# Reading the interface between a minibinder and YbhF

The starting design is a 68-residue minibinder with three helices, set against the bacterial putative ABC transporter ATP-binding protein YbhF. All structures and binding outcomes here are computed, and none is measured.

Target sequence: MIDVKNLRRSFGQVVAVDGISFTAEKGDVLGLLGPNGAGKSTAMKMLACFLKPDSGTASVCGYDIGKDPIEVRKRLGYLAENVPAYNEMTTAGFLKFVCDAREIKGSARKSAIDKYVPMCAIESVYHQTIDTLSKGYRRRVGLAAALIHDPEVLILDEPTDGLDPNQKHEVRDLINQMAKEKCILVSTHILEEVEAVCNRTIIINKGRVEVDSTPGKLVEEYGGSLDEVFRKITVGKTDKGAA

Starting design: MKKLSKKERKKREKELDFAFFFNYMSFPEGFKEDGVDVKVIAEALGVTEKEIEEAYKRVKKSMKKFMQ

Predicted complex (target, then binder):
Amino acid sequence: MIDVKNLRRSFGQVVAVDGISFTAEKGDVLGLLGPNGAGKSTAMKMLACFLKPDSGTASVCGYDIGKDPIEVRKRLGYLAENVPAYNEMTTAGFLKFVCDAREIKGSARKSAIDKYVPMCAIESVYHQTIDTLSKGYRRRVGLAAALIHDPEVLILDEPTDGLDPNQKHEVRDLINQMAKEKCILVSTHILEEVEAVCNRTIIINKGRVEVDSTPGKLVEEYGGSLDEVFRKITVGKTDKGAA
Amino acid sequence: MKKLSKKERKKREKELDFAFFFNYMSFPEGFKEDGVDVKVIAEALGVTEKEIEEAYKRVKKSMKKFMQ
């Protein structure tokens, strides 16, 4: 579903992504974990066909991001950290716009809305303007927009960030439900999210994949908490004062 | 190199508008108050800056149809 091979990208002297490789399949909730600036955003931009790699290859649902970017975008749902809504748009208006942009019209549009509005639990705000919604409702509206074309692959950028515990639980449950039929990539810098929803984790640091495992195996292999594993991998044992 | 038919140009415009829409939905921070970063998006999509400016206008017009 996702296949990344030696992706690289620099911006001037800054090497943002330095040869990352990983795969993900249906049923995977792959946590892309790392500190801010580690290369997560750049990797996601390349997978979403927004940023061209300097070298390497990647595919989504068998379509190459460089050769077939339109086919990639058709099969990909993307949840941005912030919902890109105009202040005057209702939830209904926004979702109809998304459907129109995806060429989902007529009875197909009605069917898609009837499926995903209840799935995301946004019925009560369907006719409300997005700028009046709580952060939790805006997040679920964003999820509905990412899902409405029924993609096989989802990329979720910080999907629970800034939510209260009840709202986090609701989003996590939805992620787990979707994972049964989909391949899901979750970008996060928060260890609790990896433990809560991810069945695979990739720790990225300084543009490189440091580990690709499961949360359980990482804790077992390193003999400590996931927090300790993360610190050992992202800080390094030998580069303190050794410079 | 041959001139695209009217039908082929319409298809190309639809594909560009879809790509622009997807980038807008995925990375909205690049579309803040100064409008669209036309050069960056044109490079990402492999098209001219003029084509991105036209796509932005078309997508913005489409959004207005759904603001009520």

Binder helix 1 lies across the target from I70 and R73 to P84 and F97, and the following loop sits by target K45 and Y78. Helix 2 meets target F50, while helix 3 covers target Y86 and F97. Each round makes substitutions in the working design, the best binder so far, and is compared with it.

## Helix 1 and the loop after it

Round 1. Binder F27 nestles among target K45, A48, F50 and Y78. What does F27->I do?

Prediction: It underperforms in silico. Isoleucine finds no lasting contact, and the binder shifts. A short, branched side chain probably cannot span the space the ring fills.

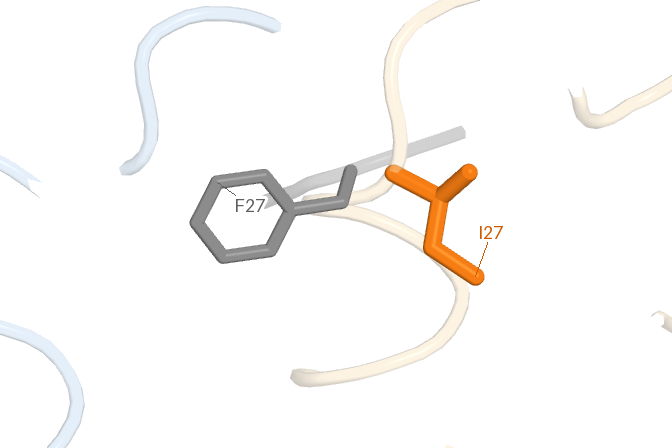
F27->I, with the old binder overlaid on the new pose, the old side chain gray and the new orange; target residues, blue in other close-ups, are too distant to draw. Throughout, dashed lines are the polar contacts of just the one model drawn; the description keeps to bonds found in a majority of the models.

Round 2. Binder P28 rests against target A80 and P84. How does P28->Y fare?

Prediction: The substitution is predicted to be harmful. Tyrosine has no stable partner on the target, and the pose moves. Proline's rigid backbone may help shape this loop.

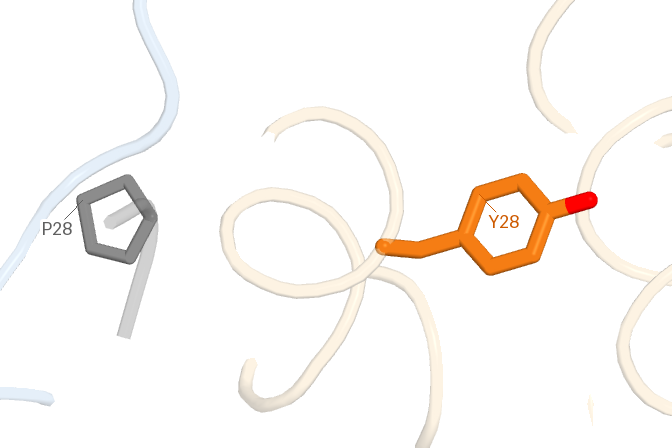
P28->Y, with the old binder overlaid on the new pose and no target residue near enough to draw.

Round 3. What follows from F27->W, which enlarges the ring beside target K45, A48, F50 and Y78?

Prediction: Binding is predicted to diminish. Of those partners, tryptophan keeps only K45. Its double ring may be too bulky to seat as phenylalanine does.

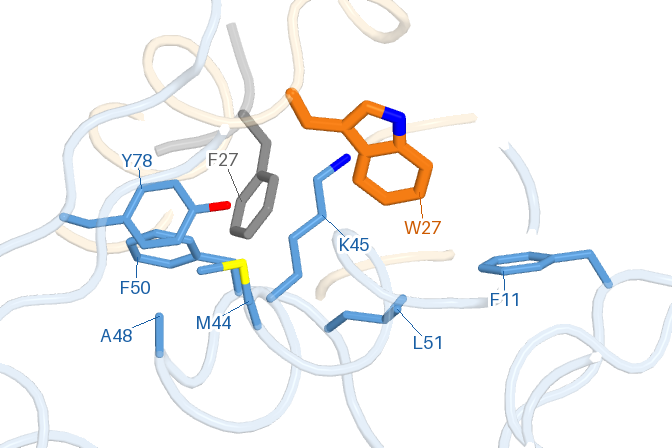
F27->W, with target residues including K45, A48, F50 and Y78.

Round 4. In helix 1, binder E15 touches target I70. What is the effect of E15->W?

Prediction: This variant underperforms in silico. Tryptophan reaches target P69, I70 and R73, but the pose shifts and binder F22 loses target A48 and L76. The local gain seems to come at the expense of packing further along the helix.

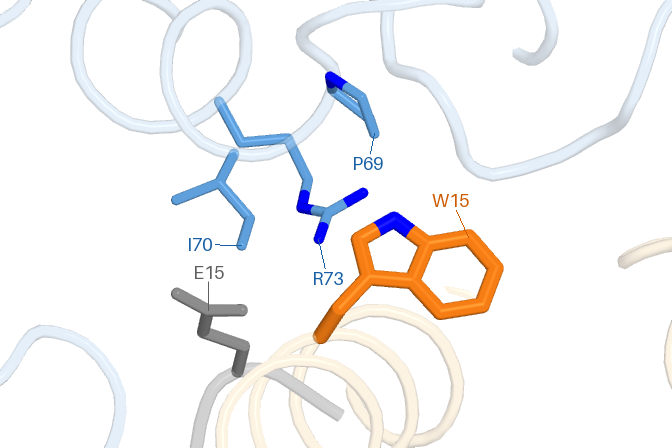
E15->W beside target P69, I70 and R73.

Round 5. F27->M puts a flexible chain where the ring meets target K45, A48, F50 and Y78. What happens?

Prediction: Methionine is predicted to be harmful. It makes no persistent contact, and the binder repositions, suggesting that hydrophobicity alone is insufficient here.

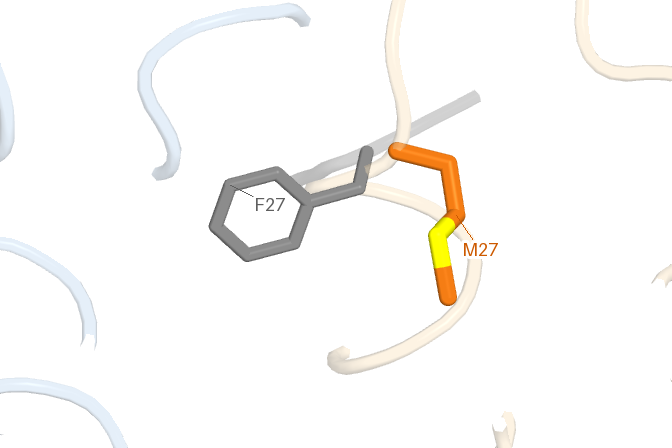
F27->M, with the old binder overlaid on the new pose and no target residue within drawing range.

Round 6. How does F27->Y, adding a hydroxyl to the ring among target K45, A48, F50 and Y78, compare?

Prediction: It is predicted to diminish binding. Tyrosine retains only target K45, and binder P28 loses target A80. Taken together, the replacements suggest a site suited to a flat, nonpolar ring of phenylalanine's size. The working design is still the starting sequence.

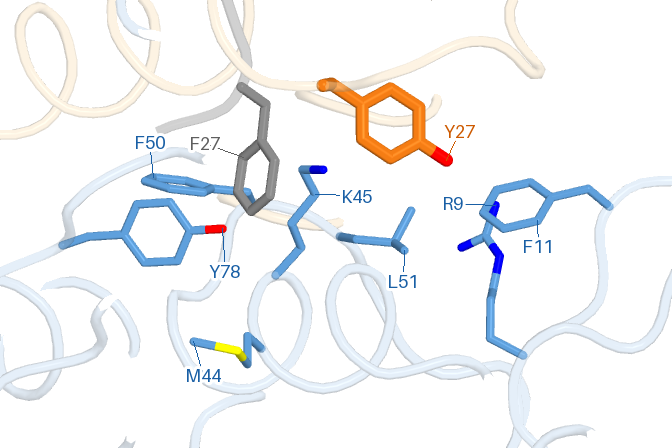
F27->Y, with target residues including M44, K45, F50 and Y78.

## The loop after helix 2

Round 7. Binder G46 only grazes target K52. What does G46->E do?

Prediction: It outperforms the working design in silico and is carried forward. Glutamate forms a salt bridge with target K52, although binder M25 loses target P84. Supplying an opposite charge where there was no side chain likely explains the gain.

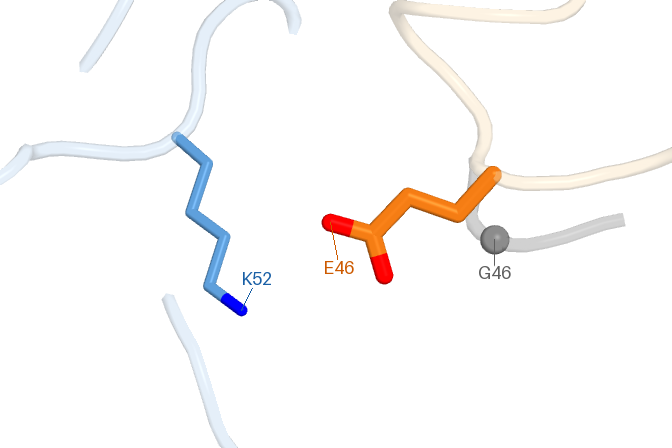
G46->E beside target K52.

## The helical faces

Round 8. Binder A19 touches target R73, binder F22 lies against target A48, R73, L76 and Y78, and binder N23 meets target F50. What comes of A19->Y/F22->M/N23->V?

Prediction: The set is predicted to be very harmful. Tyrosine and valine keep their predecessors' partners, but methionine trades the ring's contacts for target F50. Binder F18 also loses target R73 and K74. Removing the F22 ring is a plausible cause, though no variant isolates it.

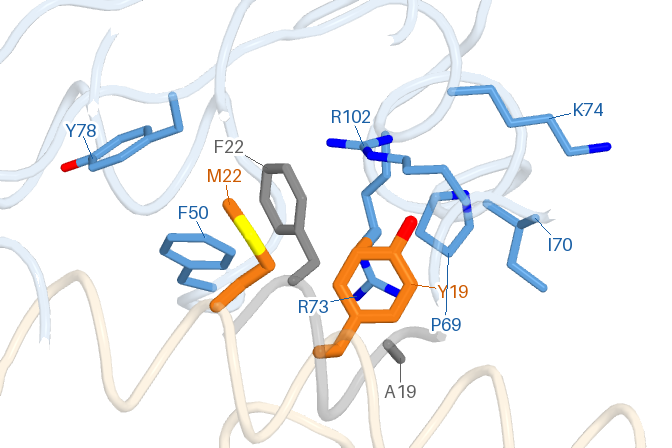
F22->M and A19->Y, with target residues including F50, R73 and Y78.

Round 9. Binder F18 lies among target I70, R73, K74 and R102. How does F18->L fare?

Prediction: Binding is predicted to diminish sharply. Leucine holds on to target R102 alone. Arginine and lysine offer long carbon stems for packing, and a broad ring probably covers them better.

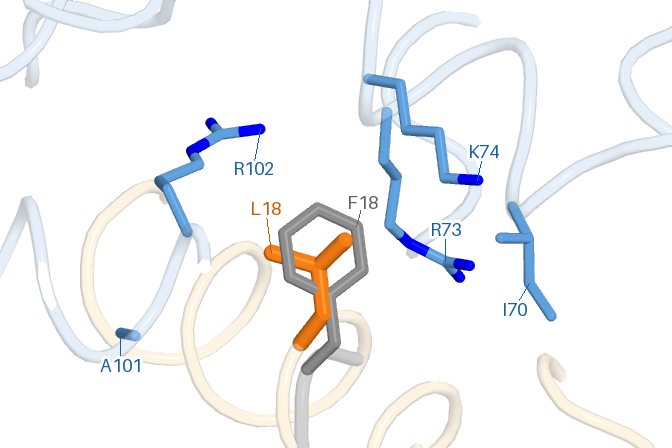
F18->L among target I70, R73, K74, A101 and R102.

Round 10. Binder S26 touches target Y78, binder L45 brushes target R73, and binder F66 in helix 3 covers target G93, K96, F97 and D100. What does S26->V/L45->I/F66->Y do?

Prediction: The combination underperforms in silico. Valine adds target A48 and F50, while the other positions keep their contacts. The contacts alone do not explain the decline.

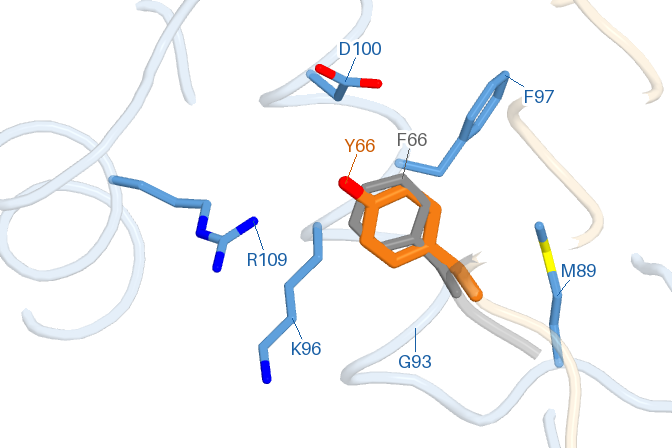
F66->Y from the combined variant, with target residues including G93, K96, F97 and D100.

Round 11. What happens with F66->Y alone, on the patch formed by target G93, K96, F97 and D100?

Prediction: It is predicted to be harmless, but brings no clear gain and is not kept. Tyrosine has the same partners, so the hydroxyl appears tolerated. This points toward S26->V, L45->I or both in round 10, perhaps because side chains branched near the backbone suit helices poorly.

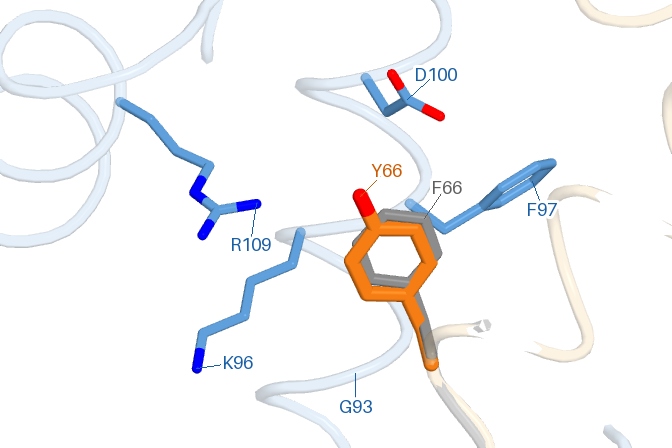
F66->Y beside target G93, K96, F97, D100 and R109.

Round 12. F18->Y adds a hydroxyl to the ring contacting target I70, R73, K74 and R102. What is the result?

Prediction: The change is predicted to be harmful. Tyrosine keeps target K74 and R102 and hydrogen-bonds to the latter, but leaves I70 and R73. The new bond apparently fails to repay the lost packing, although keeping a ring costs less than leucine does.

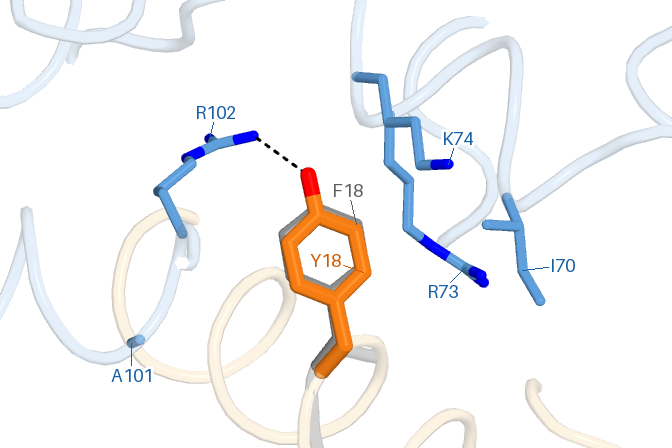
F18->Y among target I70, R73, K74, A101 and R102.

Round 13. Binder Y24 touches target P84 and Y86, binder I41 in helix 2 has no regular partner, and binder F66 meets target G93, K96, F97 and D100. How does Y24->M/I41->L/F66->H compare?

Prediction: The set is predicted to boost binding, and it joins E46 in the working design. Methionine reaches target F97, leucine engages target F50, and histidine stays against target G93, K96 and F97. Added nonpolar packing on the two target rings may help, but the credit cannot be assigned to any one substitution.

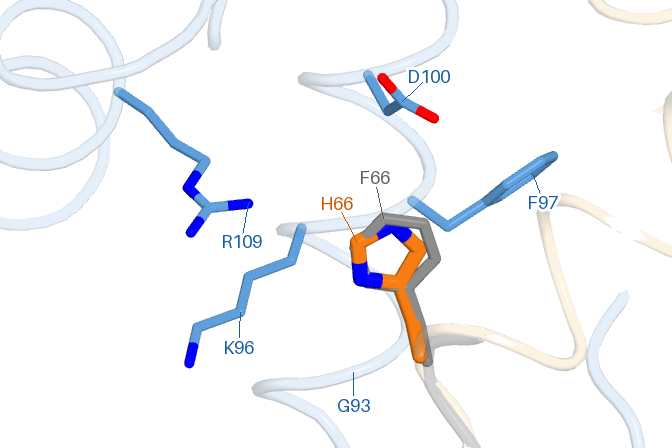
F66->H beside target G93, K96, F97, D100 and R109.

Round 14. Binder N23 sits against target F50. What does N23->S do?

Prediction: Serine is predicted to be helpful and is retained. It still touches target F50, and binder P28 gains target N82. A smaller side chain may let the nearby loop settle, though the contacts offer little explanation.

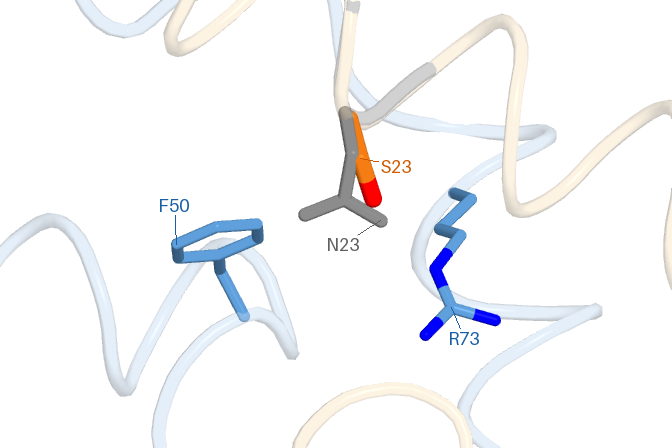
N23->S beside target F50 and R73.

Round 15. In helix 3, binder M63 lies among target Y86, M89 and F97. What follows from M63->R?

Prediction: The variant underperforms in silico. Arginine keeps target M89 and F97 and hydrogen-bonds to the backbone of target A85, but loses Y86. Binder M24 and M25 both leave target P84. This largely nonpolar patch probably accommodates a charge poorly, even with a new salt bridge elsewhere between binder E29 and target K45.

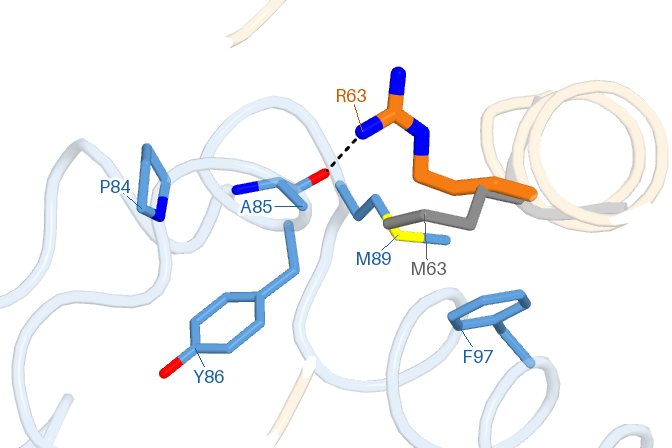
M63->R among target P84, A85, Y86, M89 and F97.

Round 16. In helix 1, binder F21 contacts target F97, V98, A101 and R102. What is the effect of F21->E?

Prediction: It is predicted to diminish binding greatly. Glutamate retains only target F97 and A101 and forms no salt bridge with R102. It likely sacrifices hydrophobic packing while placing an unpaired charge on a greasy surface.

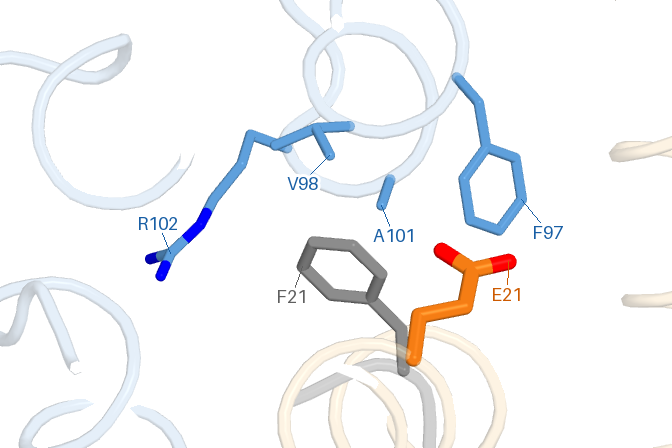
F21->E among target F97, V98, A101 and R102.

Round 17. Binder S26 touches target Y78, and binder S62 touches target F97. Binder H66 rests on target G93, K96 and F97 and hydrogen-bonds to D100. How does S26->A/S62->R/H66->Y fare?

Prediction: It performs about the same in silico and is not adopted. Alanine keeps target Y78, and arginine trades target F97 for a salt bridge with D100 and a hydrogen bond to its backbone. Tyrosine covers histidine's patch without the hydrogen bond. Gains and losses may cancel.

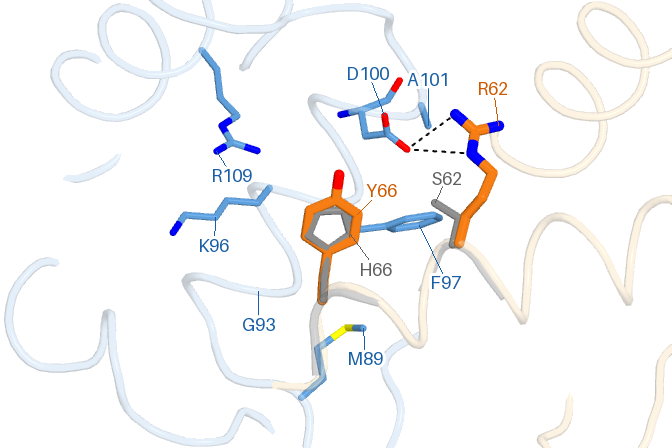
H66->Y and S62->R, with target residues including K96, F97 and D100.

## The whole interface

The best design carries N23->S/Y24->M/I41->L/G46->E/F66->H. It far outperforms the starting design in silico, and its interface is modelled with confidence.

Final design: MKKLSKKERKKREKELDFAFFFSMMSFPEGFKEDGVDVKVLAEALEVTEKEIEEAYKRVKKSMKKHMQ

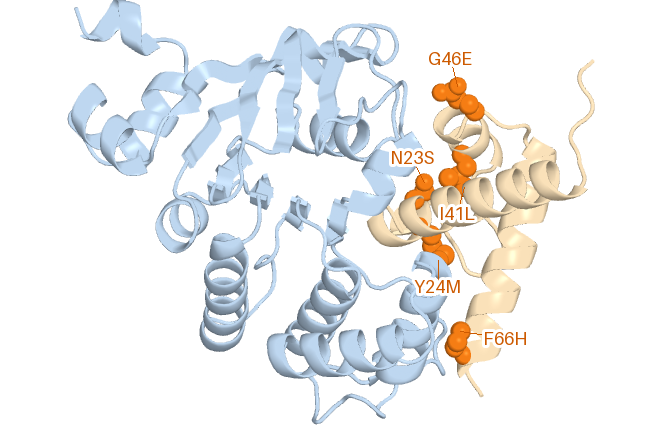
The final complex, with the target pale blue, the binder pale orange and side chains that differ from the start as orange spheres.

The predictions favor a core of binder phenylalanines: F18 against target I70, R73, K74 and R102, F21 against target F97 and V98, and F27 beside target F50 and Y78. Binder F22 probably belongs with them, though it is changed only in combination. Proline is preferred over tyrosine at binder position 28, and methionine over arginine at 63.

Around that core, they favor an acidic residue at binder position 46 facing target K52, a small serine at 23, and M24, L41 and H66 as a set. Position 66 appears to accept several kinds of ring.

They disfavor resizing the core rings or adding hydroxyls to them, placing charges at binder positions 21 or 63, and putting a bulky tryptophan at 15. On this target, a new contact is not expected to help when it disrupts the core packing.